Biochemist: A tryptophan stands out on one helix of this site, with glutamates nearby. The target is ferritin, the iron-storage protein, from a Bacteroidota bacterium, and the binder is a nanobody, numbered sequentially rather than by an antibody scheme.

Target: MSKKLEEALNEQIREEFYSASYYLSISAWASSQDYNGTASFFMIQVQEEVGHAMKMFNFLFDVESRAIVPALDQPPADFDGLEDAFQKTLKHEKYITGRIHKLVALAREENDYAMENFLQWFVTEQVEEEANMNKVLAQIKMIGGDARAVFMLDRELGQRQAFGGE

Starting nanobody: QVQLVESGGGLVQAGGSLRLSCAASGFTFSSRAMAWYRQAPGKEREWVAAISGSGGTTRYADSVKGRFTISRDNAKNTVYLQMNSLKPEDTAVYYCNVNSRSYSEGYRSYWGQGTQVTVSA

Here is the predicted structure of the unmutated complex.
């Protein structure tokens, strides 16, 4: 693995941990607003983002390289309701998708086939990440601020299950 | 257990079409993105296309955009790849894929056995 790819993957590990921190912040905010279903939904997302970071972390050692544990920036703490929280989540997921695609392009440019193959897991995963957030946003927009429908959507979000617990 | 079974491969002339199928079992099919990959002789496995669990979002590799269409039927637990305007460069074994999002499973990838597609000039 080139030094450039090693540094780029370490930067991506930081971005995945930041995503976990970001979604933990949304979960904490949701709890403070009594959106307990939404809080639970984002706690599962936190676990998944930590998993993404650890998958990259382990890959670096598998290819006789090194991970560096990052410092993380402060994520946003406050949101203007459920729509704002999920819009920001979708925006962030699109940002991560773009970074993954750039990593794939860099691995191809350097003919690092092990890295390119490794990254395809994340390419597929980002399709589901964006689709999940688009689905929830469509539901939020349909209810148009109806308090009863918001309560029901929050309860539905709370029914999300972590993988491995099925 | 997760099982993926591809079918529909074969020999086809350049410019022709094939439709691949992948029957899936052992997981909640409608909740997971599915992907197609391909591997030409002597080359690394290459991502081709992906579709979200609902089927509402699709993405394609640049080399196949406009020629290939990924779709799914959640009632039949099946994902499809419609391949049109086939080129000799599309010759490969095609694999269906689903990824685990579970820590206890090590975030592993599951693959089918593959189905051979051969495109003659």
């Amino acid at each position: 693995m080139s030094k450039k790819l090693e540094e780029a993957l370490n930067e991506q590990i930081r971005e995945e941990f930041y995503s976990a921190s970001y979604y933990l912040s949304i979960s904490a905010w949701a709890s403070s607003q009594d959106y307990n279903g939404t809080a639970s939904f984002f706690m599962i997302q936190v676990q998944e983002e930590v998993g993404h970071a650890m998958k990259m972390f382990n890959f670096l050692f598998d290819v006789e390289s090194r991970a560096i544990v990052p410092a993380l920036d402060q994520p946003p703490a406050d949101f203007d309701g459920l729509e704002d929280a999920f819009q920001k989540t979708l925006k962030h997921e699109k940002y991560i998708t773009g970074r993954i695609h750039k990593l794939v392009a860099l691995a191809r440019e350097e003919n690092d086939y092990a890295m390119e193959n490794f990254l395809q897991w994340f390419v597929t995963e980002q399709v589901e990440e964006e689709a999940n957030m688009n689905k929830v946003l469509a539901q939020i927009k349909m209810i148009g601020g109806d308090a009863r429908a918001v309560f029901m959507l929050d309860r539905e979000l709370g029914q999300r299950q972590a993988f491995g617990g099925e | 257990q997760v099982q993926l079974v591809e079918s529909g491969g074969g020999l086809v002339q350049a410019g022709g079409s094939l439709r691949l199928s992948c029957a899936a079992s052992g997981f909640t099919f409608s909740s997971r993105a599915m992907a197609w990959y391909r591997q030409a002789p002597g080359k690394e496995r290459e991502w081709v296309a992906a579709i979200s669990g609902s089927g509402g979002t699709t993405r394609y590799a640049d080399s196949v955009k406009g020629r290939f269409t990924i779709s799914r039927d959640n009632a039949k637990n099946t994902v499809y790849l419609q391949m049109n305007s086939l080129k000799p460069e599309d010759t490969a074994v095609y694999y269906c894929n689903v990824n685990s999002r579970s820590y206890s499973e090590g975030y592993r990838s599951y693959w089918g056995q593959g189905t051979q597609v051969t495109v003659s000039a």

Structural biologist: That tryptophan is the target's W121. Every structure and binding effect here is a computed prediction, not a measurement. Each mutant is compared with the template, meaning the best design so far.

Biochemist: Would S52→T, in CDR2, make a stronger or a weaker candidate?

Structural biologist: Weaker, the prediction says. The serine only grazes the target's V127, E128 and A131, yet threonine leaves no reliable binding pose. Its extra methyl may crowd the loop, though the contacts don't show that.

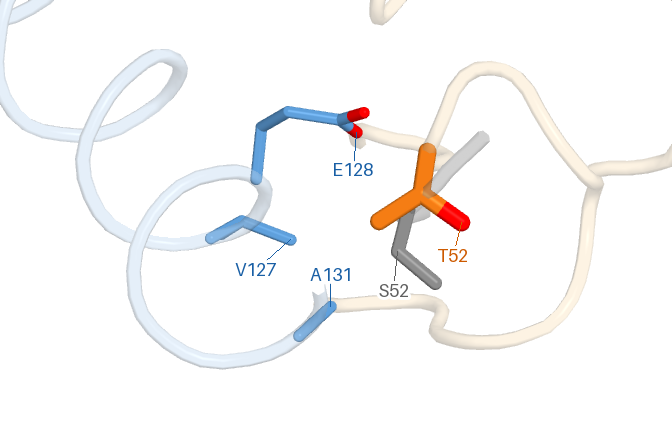
S52→T near the target's V127, E128 and A131, with the old side chain gray, the new one orange and target residues blue. In every panel, a dashed line is a polar contact in that particular model; the text counts only contacts that most of the models share.

Biochemist: Should I expect T57→E in CDR2 with R101→K in CDR3 to change binding?

Structural biologist: Yes, for the better in the model, and this becomes the template. Position 57 trades contact with the target's V127 for packing on A131 and a hydrogen bond to N134. Lysine keeps arginine's salt bridges to the target's E48 and E125 and its packing on F163, but drops the bridge to E129. Neither edit can be credited alone.

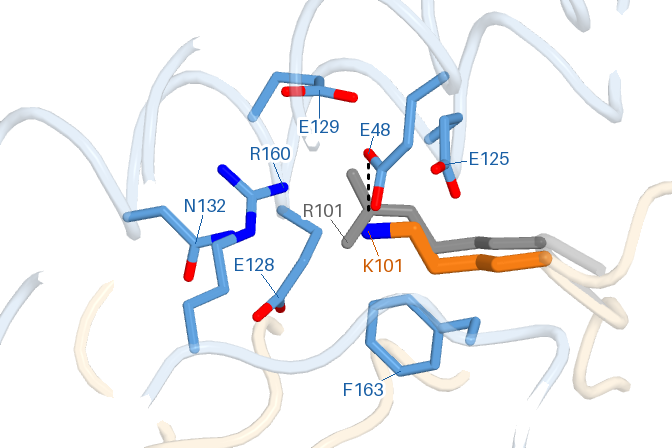
R101→K among the target's E48, E125, E129 and F163.

Biochemist: What verdict would you give E57→A with R59→G, both in CDR2?

Structural biologist: Very unfavourable; predicted binding falls sharply. E57 hydrogen-bonded to the target's N134, while R59 lay against H101 and formed a salt bridge with E130. Alanine and glycine can supply neither polar link, which may be why no convincing pose emerges.

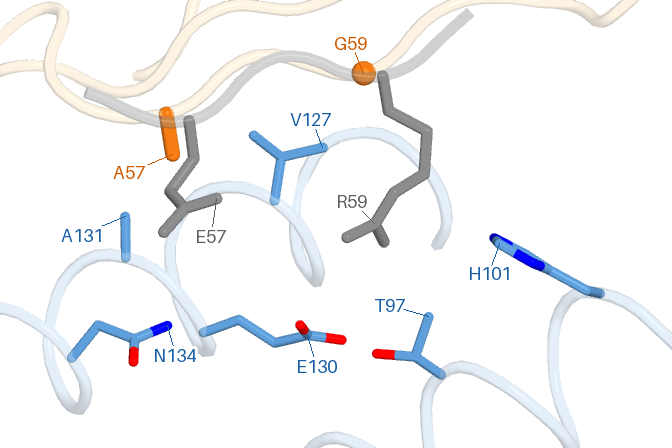
E57→A and R59→G by the target's H101, E130 and N134.

Biochemist: After A33→L in CDR1, does the binder attach better?

Structural biologist: No, it is predicted to attach far less well. Alanine just brushes the target's T124 and E128, and leucine gives no dependable pose. I infer there is too little room against the helix.

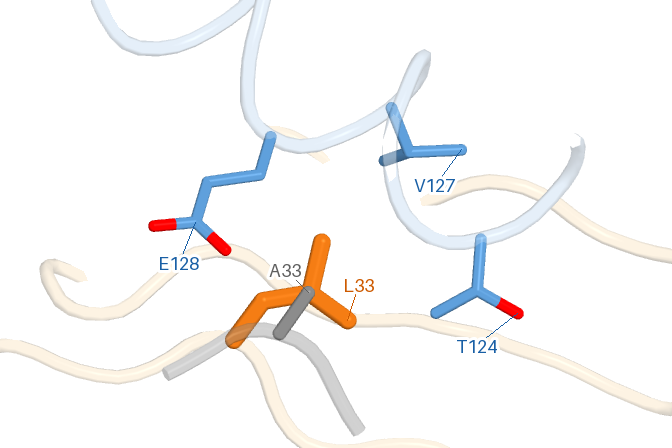
A33→L facing the target's T124, V127 and E128.

Biochemist: Is E57→I an upgrade?

Structural biologist: More of a predicted sidegrade, so the template stays. Isoleucine gives up the hydrogen bond to the target's N134 but packs against V127, E130 and A131, and the binder's A33 gains a backbone hydrogen bond to the target's E128. The gains and loss seem to balance.

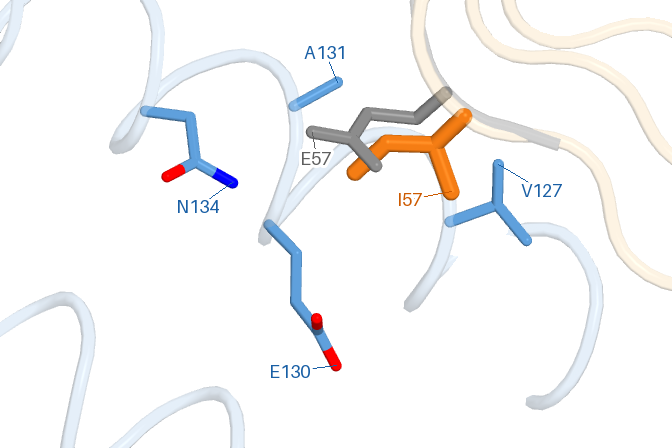
E57→I beside the target's V127, E130, A131 and N134.

Biochemist: So if I introduce K101→Y, does binding go down?

Structural biologist: Yes, steeply in the prediction, with no trustworthy pose. Lysine paired with the target's E48 and E125. A bulky, neutral ring cannot form those salt bridges, so this acidic patch probably needs a positive charge.

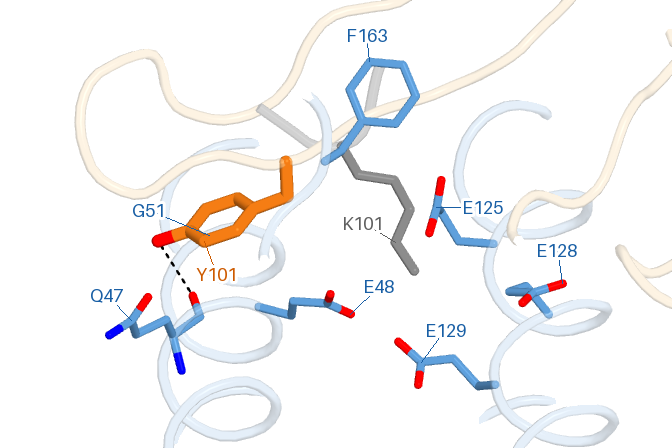
K101→Y near the target's E48, E125 and F163.

Biochemist: Would Y107→N with R108→Q, in CDR3, be stronger or weaker?

Structural biologist: Weaker, by the prediction. Tyrosine packed against the target's G51, K55 and W121. Asparagine keeps the backbone hydrogen bonds and packing with the last two, but meets G51 through a hydrogen bond instead. Either residue at 108 only skims the target's W121. Lost nonpolar surface may be the cost, though the edits aren't separated.

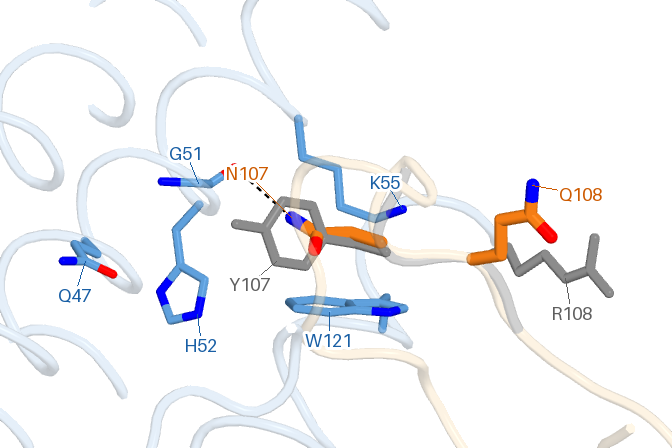
Y107→N and R108→Q by the target's G51, K55 and W121.

Biochemist: Does Y107→L leave binding intact, or change it?

Structural biologist: It changes predicted binding for the better, giving a new template. Leucine keeps the packing on the target's G51, K55 and W121, and both backbone hydrogen bonds. The binder's E44 gains a hydrogen bond to the target's N117, and the binder's Y103 settles against the target's G51. A smaller hydrophobic side chain may let the loop seat more comfortably.

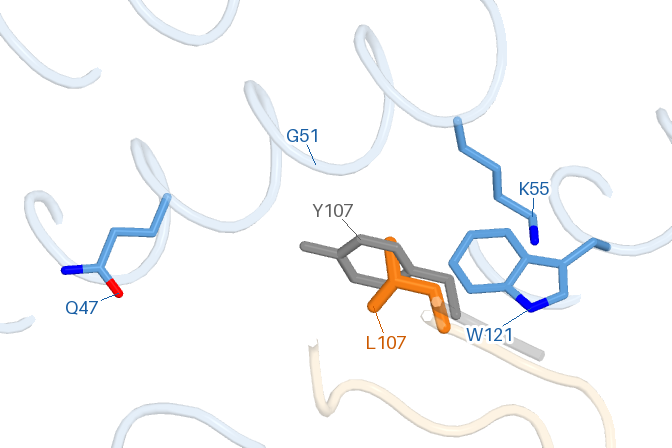
Y107→L against the target's G51, K55 and W121.

Biochemist: Your verdict on R32→G with A35→K, in CDR1?

Structural biologist: Strongly unfavourable in the model, which finds no settled pose. R32 formed a salt bridge with the target's E166, and A35 sat against T124. Glycine removes the bridge, while lysine puts a long, charged chain where a methyl fitted. Either could be responsible.

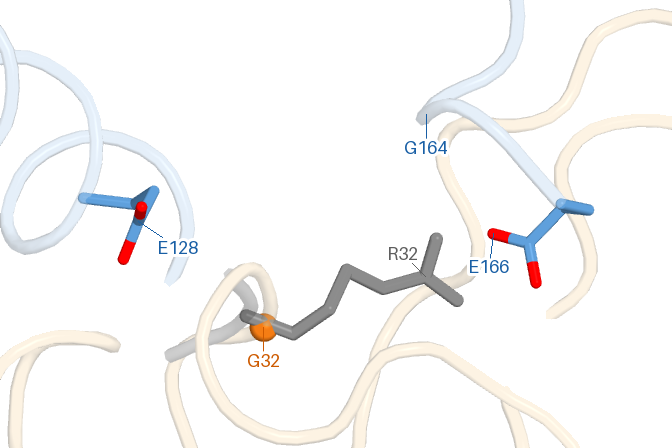
R32→G laid onto the earlier design's pose, near the target's E128, G164 and E166.

Biochemist: With Y103→N and L107→Y in CDR3, does it attach better?

Structural biologist: No, predicted attachment is much poorer. Y103 rested on the target's G51, whereas asparagine finds no lasting contact. Tyrosine at 107 adds contact with the target's H52 but loses the backbone hydrogen bond to W121. Despite some new contacts elsewhere, the binder's E44 and W47 lose hydrogen bonds to the target's N117 and T124. Undoing the leucine gain probably explains part of the drop.

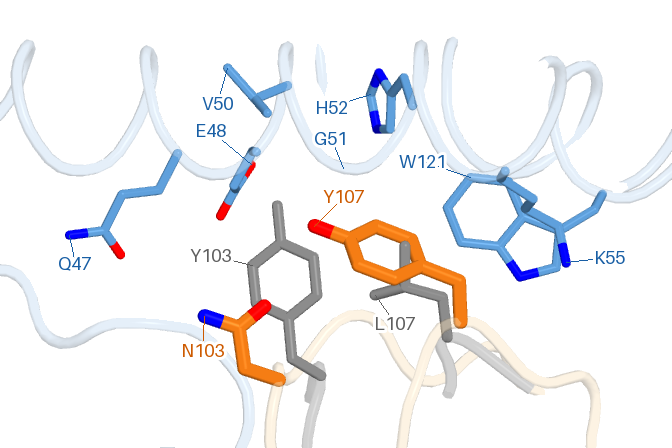
L107→Y and Y103→N around the target's G51, H52, K55 and W121.

Biochemist: Is S100→A with S102→V, also in CDR3, an upgrade?

Structural biologist: No, a large predicted downgrade, without a credible pose. S100 hardly reached the target's W121, and S102 packed against F163. Both hydroxyls go and valine adds branching, perhaps disturbing the loop around the binder's K101, but the contacts leave the cause open.

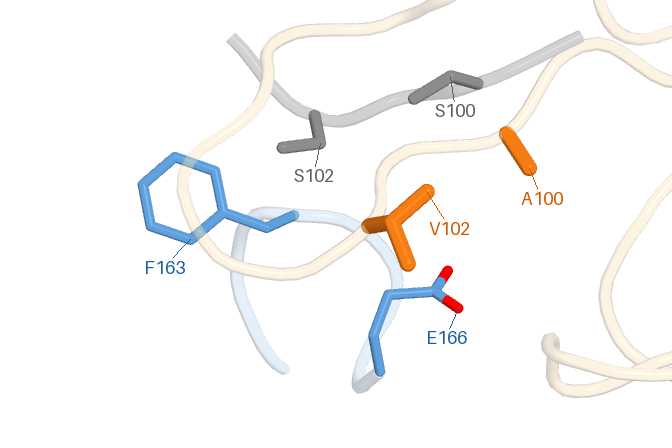
S102→V and S100→A laid onto the earlier design's pose, near the target's F163 and E166.

Biochemist: If I introduce E57→I with Y103→I, does binding go down?

Structural biologist: No, it is predicted to rise, and both edits enter the template. I57 covers the target's V127, E130 and A131, losing the N134 hydrogen bond but removing a negative charge near E130. Position 103 shifts from the target's G51 to Q47. The binder's R32 gains a salt bridge to the target's E128, and its N99 gains hydrogen bonds to the target's W121 and E125, though the binder's E44 lets go of the target's N117. E57→I was neutral earlier, which hints at position 103, but Y103→I is not tested alone.

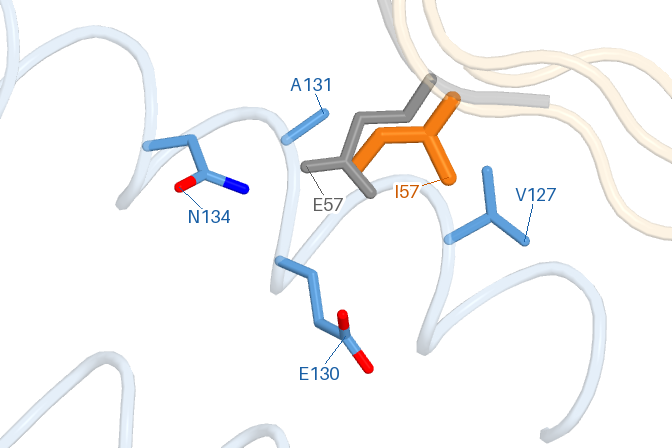
E57→I alongside the target's V127, E130, A131 and N134.

Biochemist: Would I51→T with R59→N, in CDR2, be stronger or weaker?

Structural biologist: Far weaker, as modelled. Position 51 scarcely meets the target's V127 either way. R59 packed on that valine and formed a salt bridge with the target's E130; the shorter, neutral asparagine does neither. That is the visible loss, although threonine might also unsettle the nanobody's own packing.

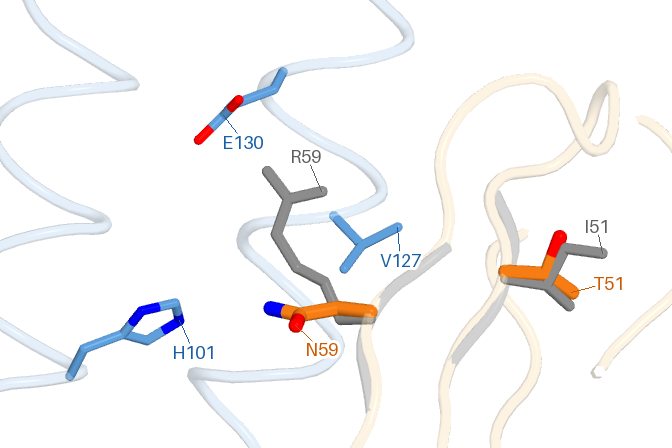
R59→N and I51→T near the target's H101, V127 and E130.

Biochemist: Should I expect R108→G to change binding?

Structural biologist: Yes, the prediction improves, and this is now the template. Position 108 hydrogen-bonds to the target's W121 through its backbone, so glycine keeps that link. The binder's R32 loses its salt bridge to the target's E166, and the contacts don't explain the gain. Glycine may allow a more relaxed loop shape.

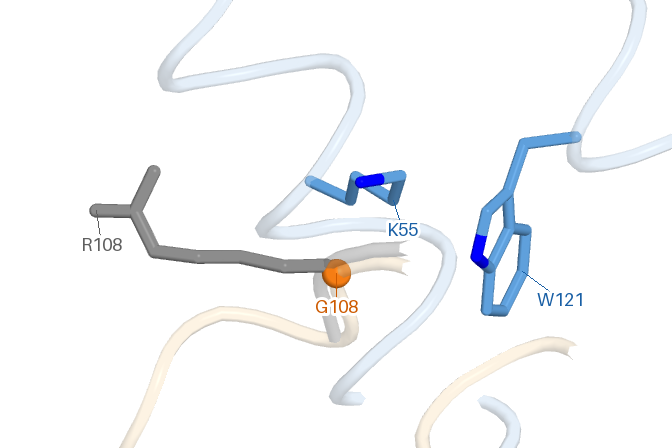
R108→G next to the target's K55 and W121.

Biochemist: What is the verdict on S109→N, next along CDR3?

Structural biologist: Neutral; predicted binding is flat and the template stands. Both small polar residues lie at the fringe of the target's W121. The binder's A35 loses its packing on the target's T124, with little apparent cost.

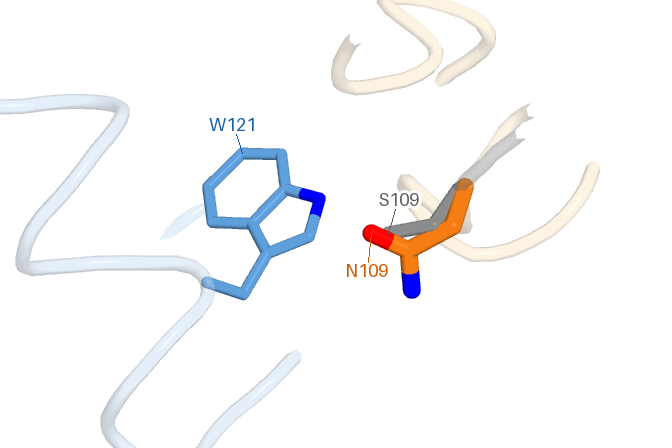
S109→N near the target's W121.

Biochemist: After I57→E together with S109→N, does it attach better?

Structural biologist: No, about as before in the model, so the template is unchanged. Isoleucine's packing on the target's V127, E130 and A131 gives way to glancing contacts with V127, A131 and N134. Position 109 stays marginal, and the binder's I103 loses contact with the target's F163. Position 57 again seems to accept either residue.

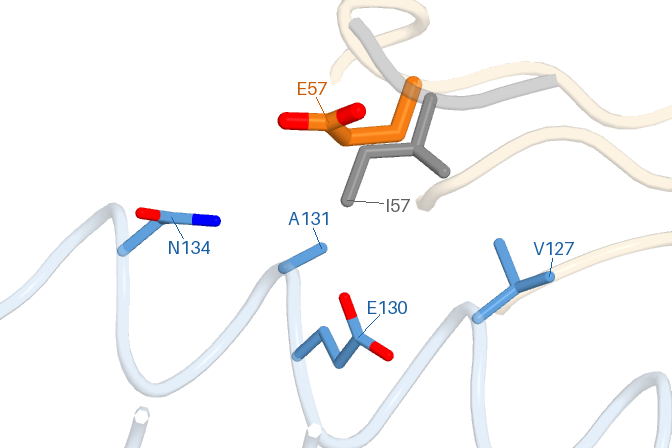
I57→E by the target's V127, E130, A131 and N134.

Biochemist: Which design comes out best, and what does this target want?

Structural biologist: The template carrying T57→I, R101→K, Y103→I, Y107→L and R108→G. It is predicted to bind far better than the start, with a confidently modelled interface.

Final nanobody: QVQLVESGGGLVQAGGSLRLSCAASGFTFSSRAMAWYRQAPGKEREWVAAISGSGGITRYADSVKGRFTISRDNAKNTVYLQMNSLKPEDTAVYYCNVNSKSISEGLGSYWGQGTQVTVSA

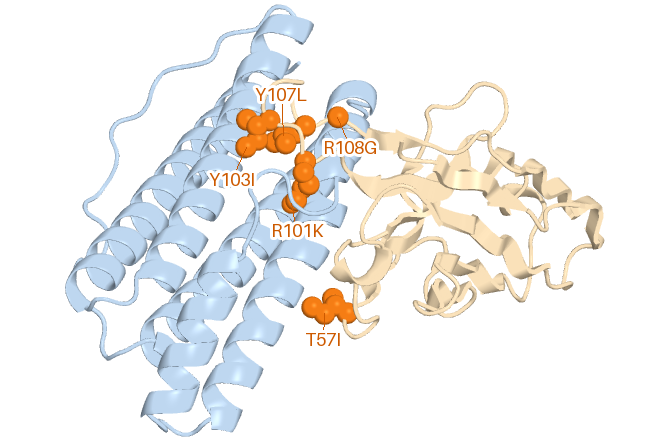
The whole final complex, with the target pale blue, the binder pale orange and side chains that differ from the start as orange spheres.

Structural biologist: The predictions favor a CDR3 that holds the target's W121 through hydrogen bonds from N99 and the backbone at 107 and 108, with leucine at 107 and glycine at 108. They favor a positive charge at binder position 101, where lysine meets the target's E48, E125 and E128. The binder's I103 adds hydrophobic packing on the target's Q47 and F163.

Along the helix, the binder's aromatic Y37 and W47 rest on the target's Q120, and its small A33 and A35 fit against the target's E128 and T124. Binder position 57 takes isoleucine or glutamate, and 109 takes serine or asparagine. The predictions argue against leucine at 33, threonine at 52 and tyrosine at 101. They also favor keeping the binder's R32, A35, I51, R59, S100 and S102, with less certainty about each, since those changed only in pairs.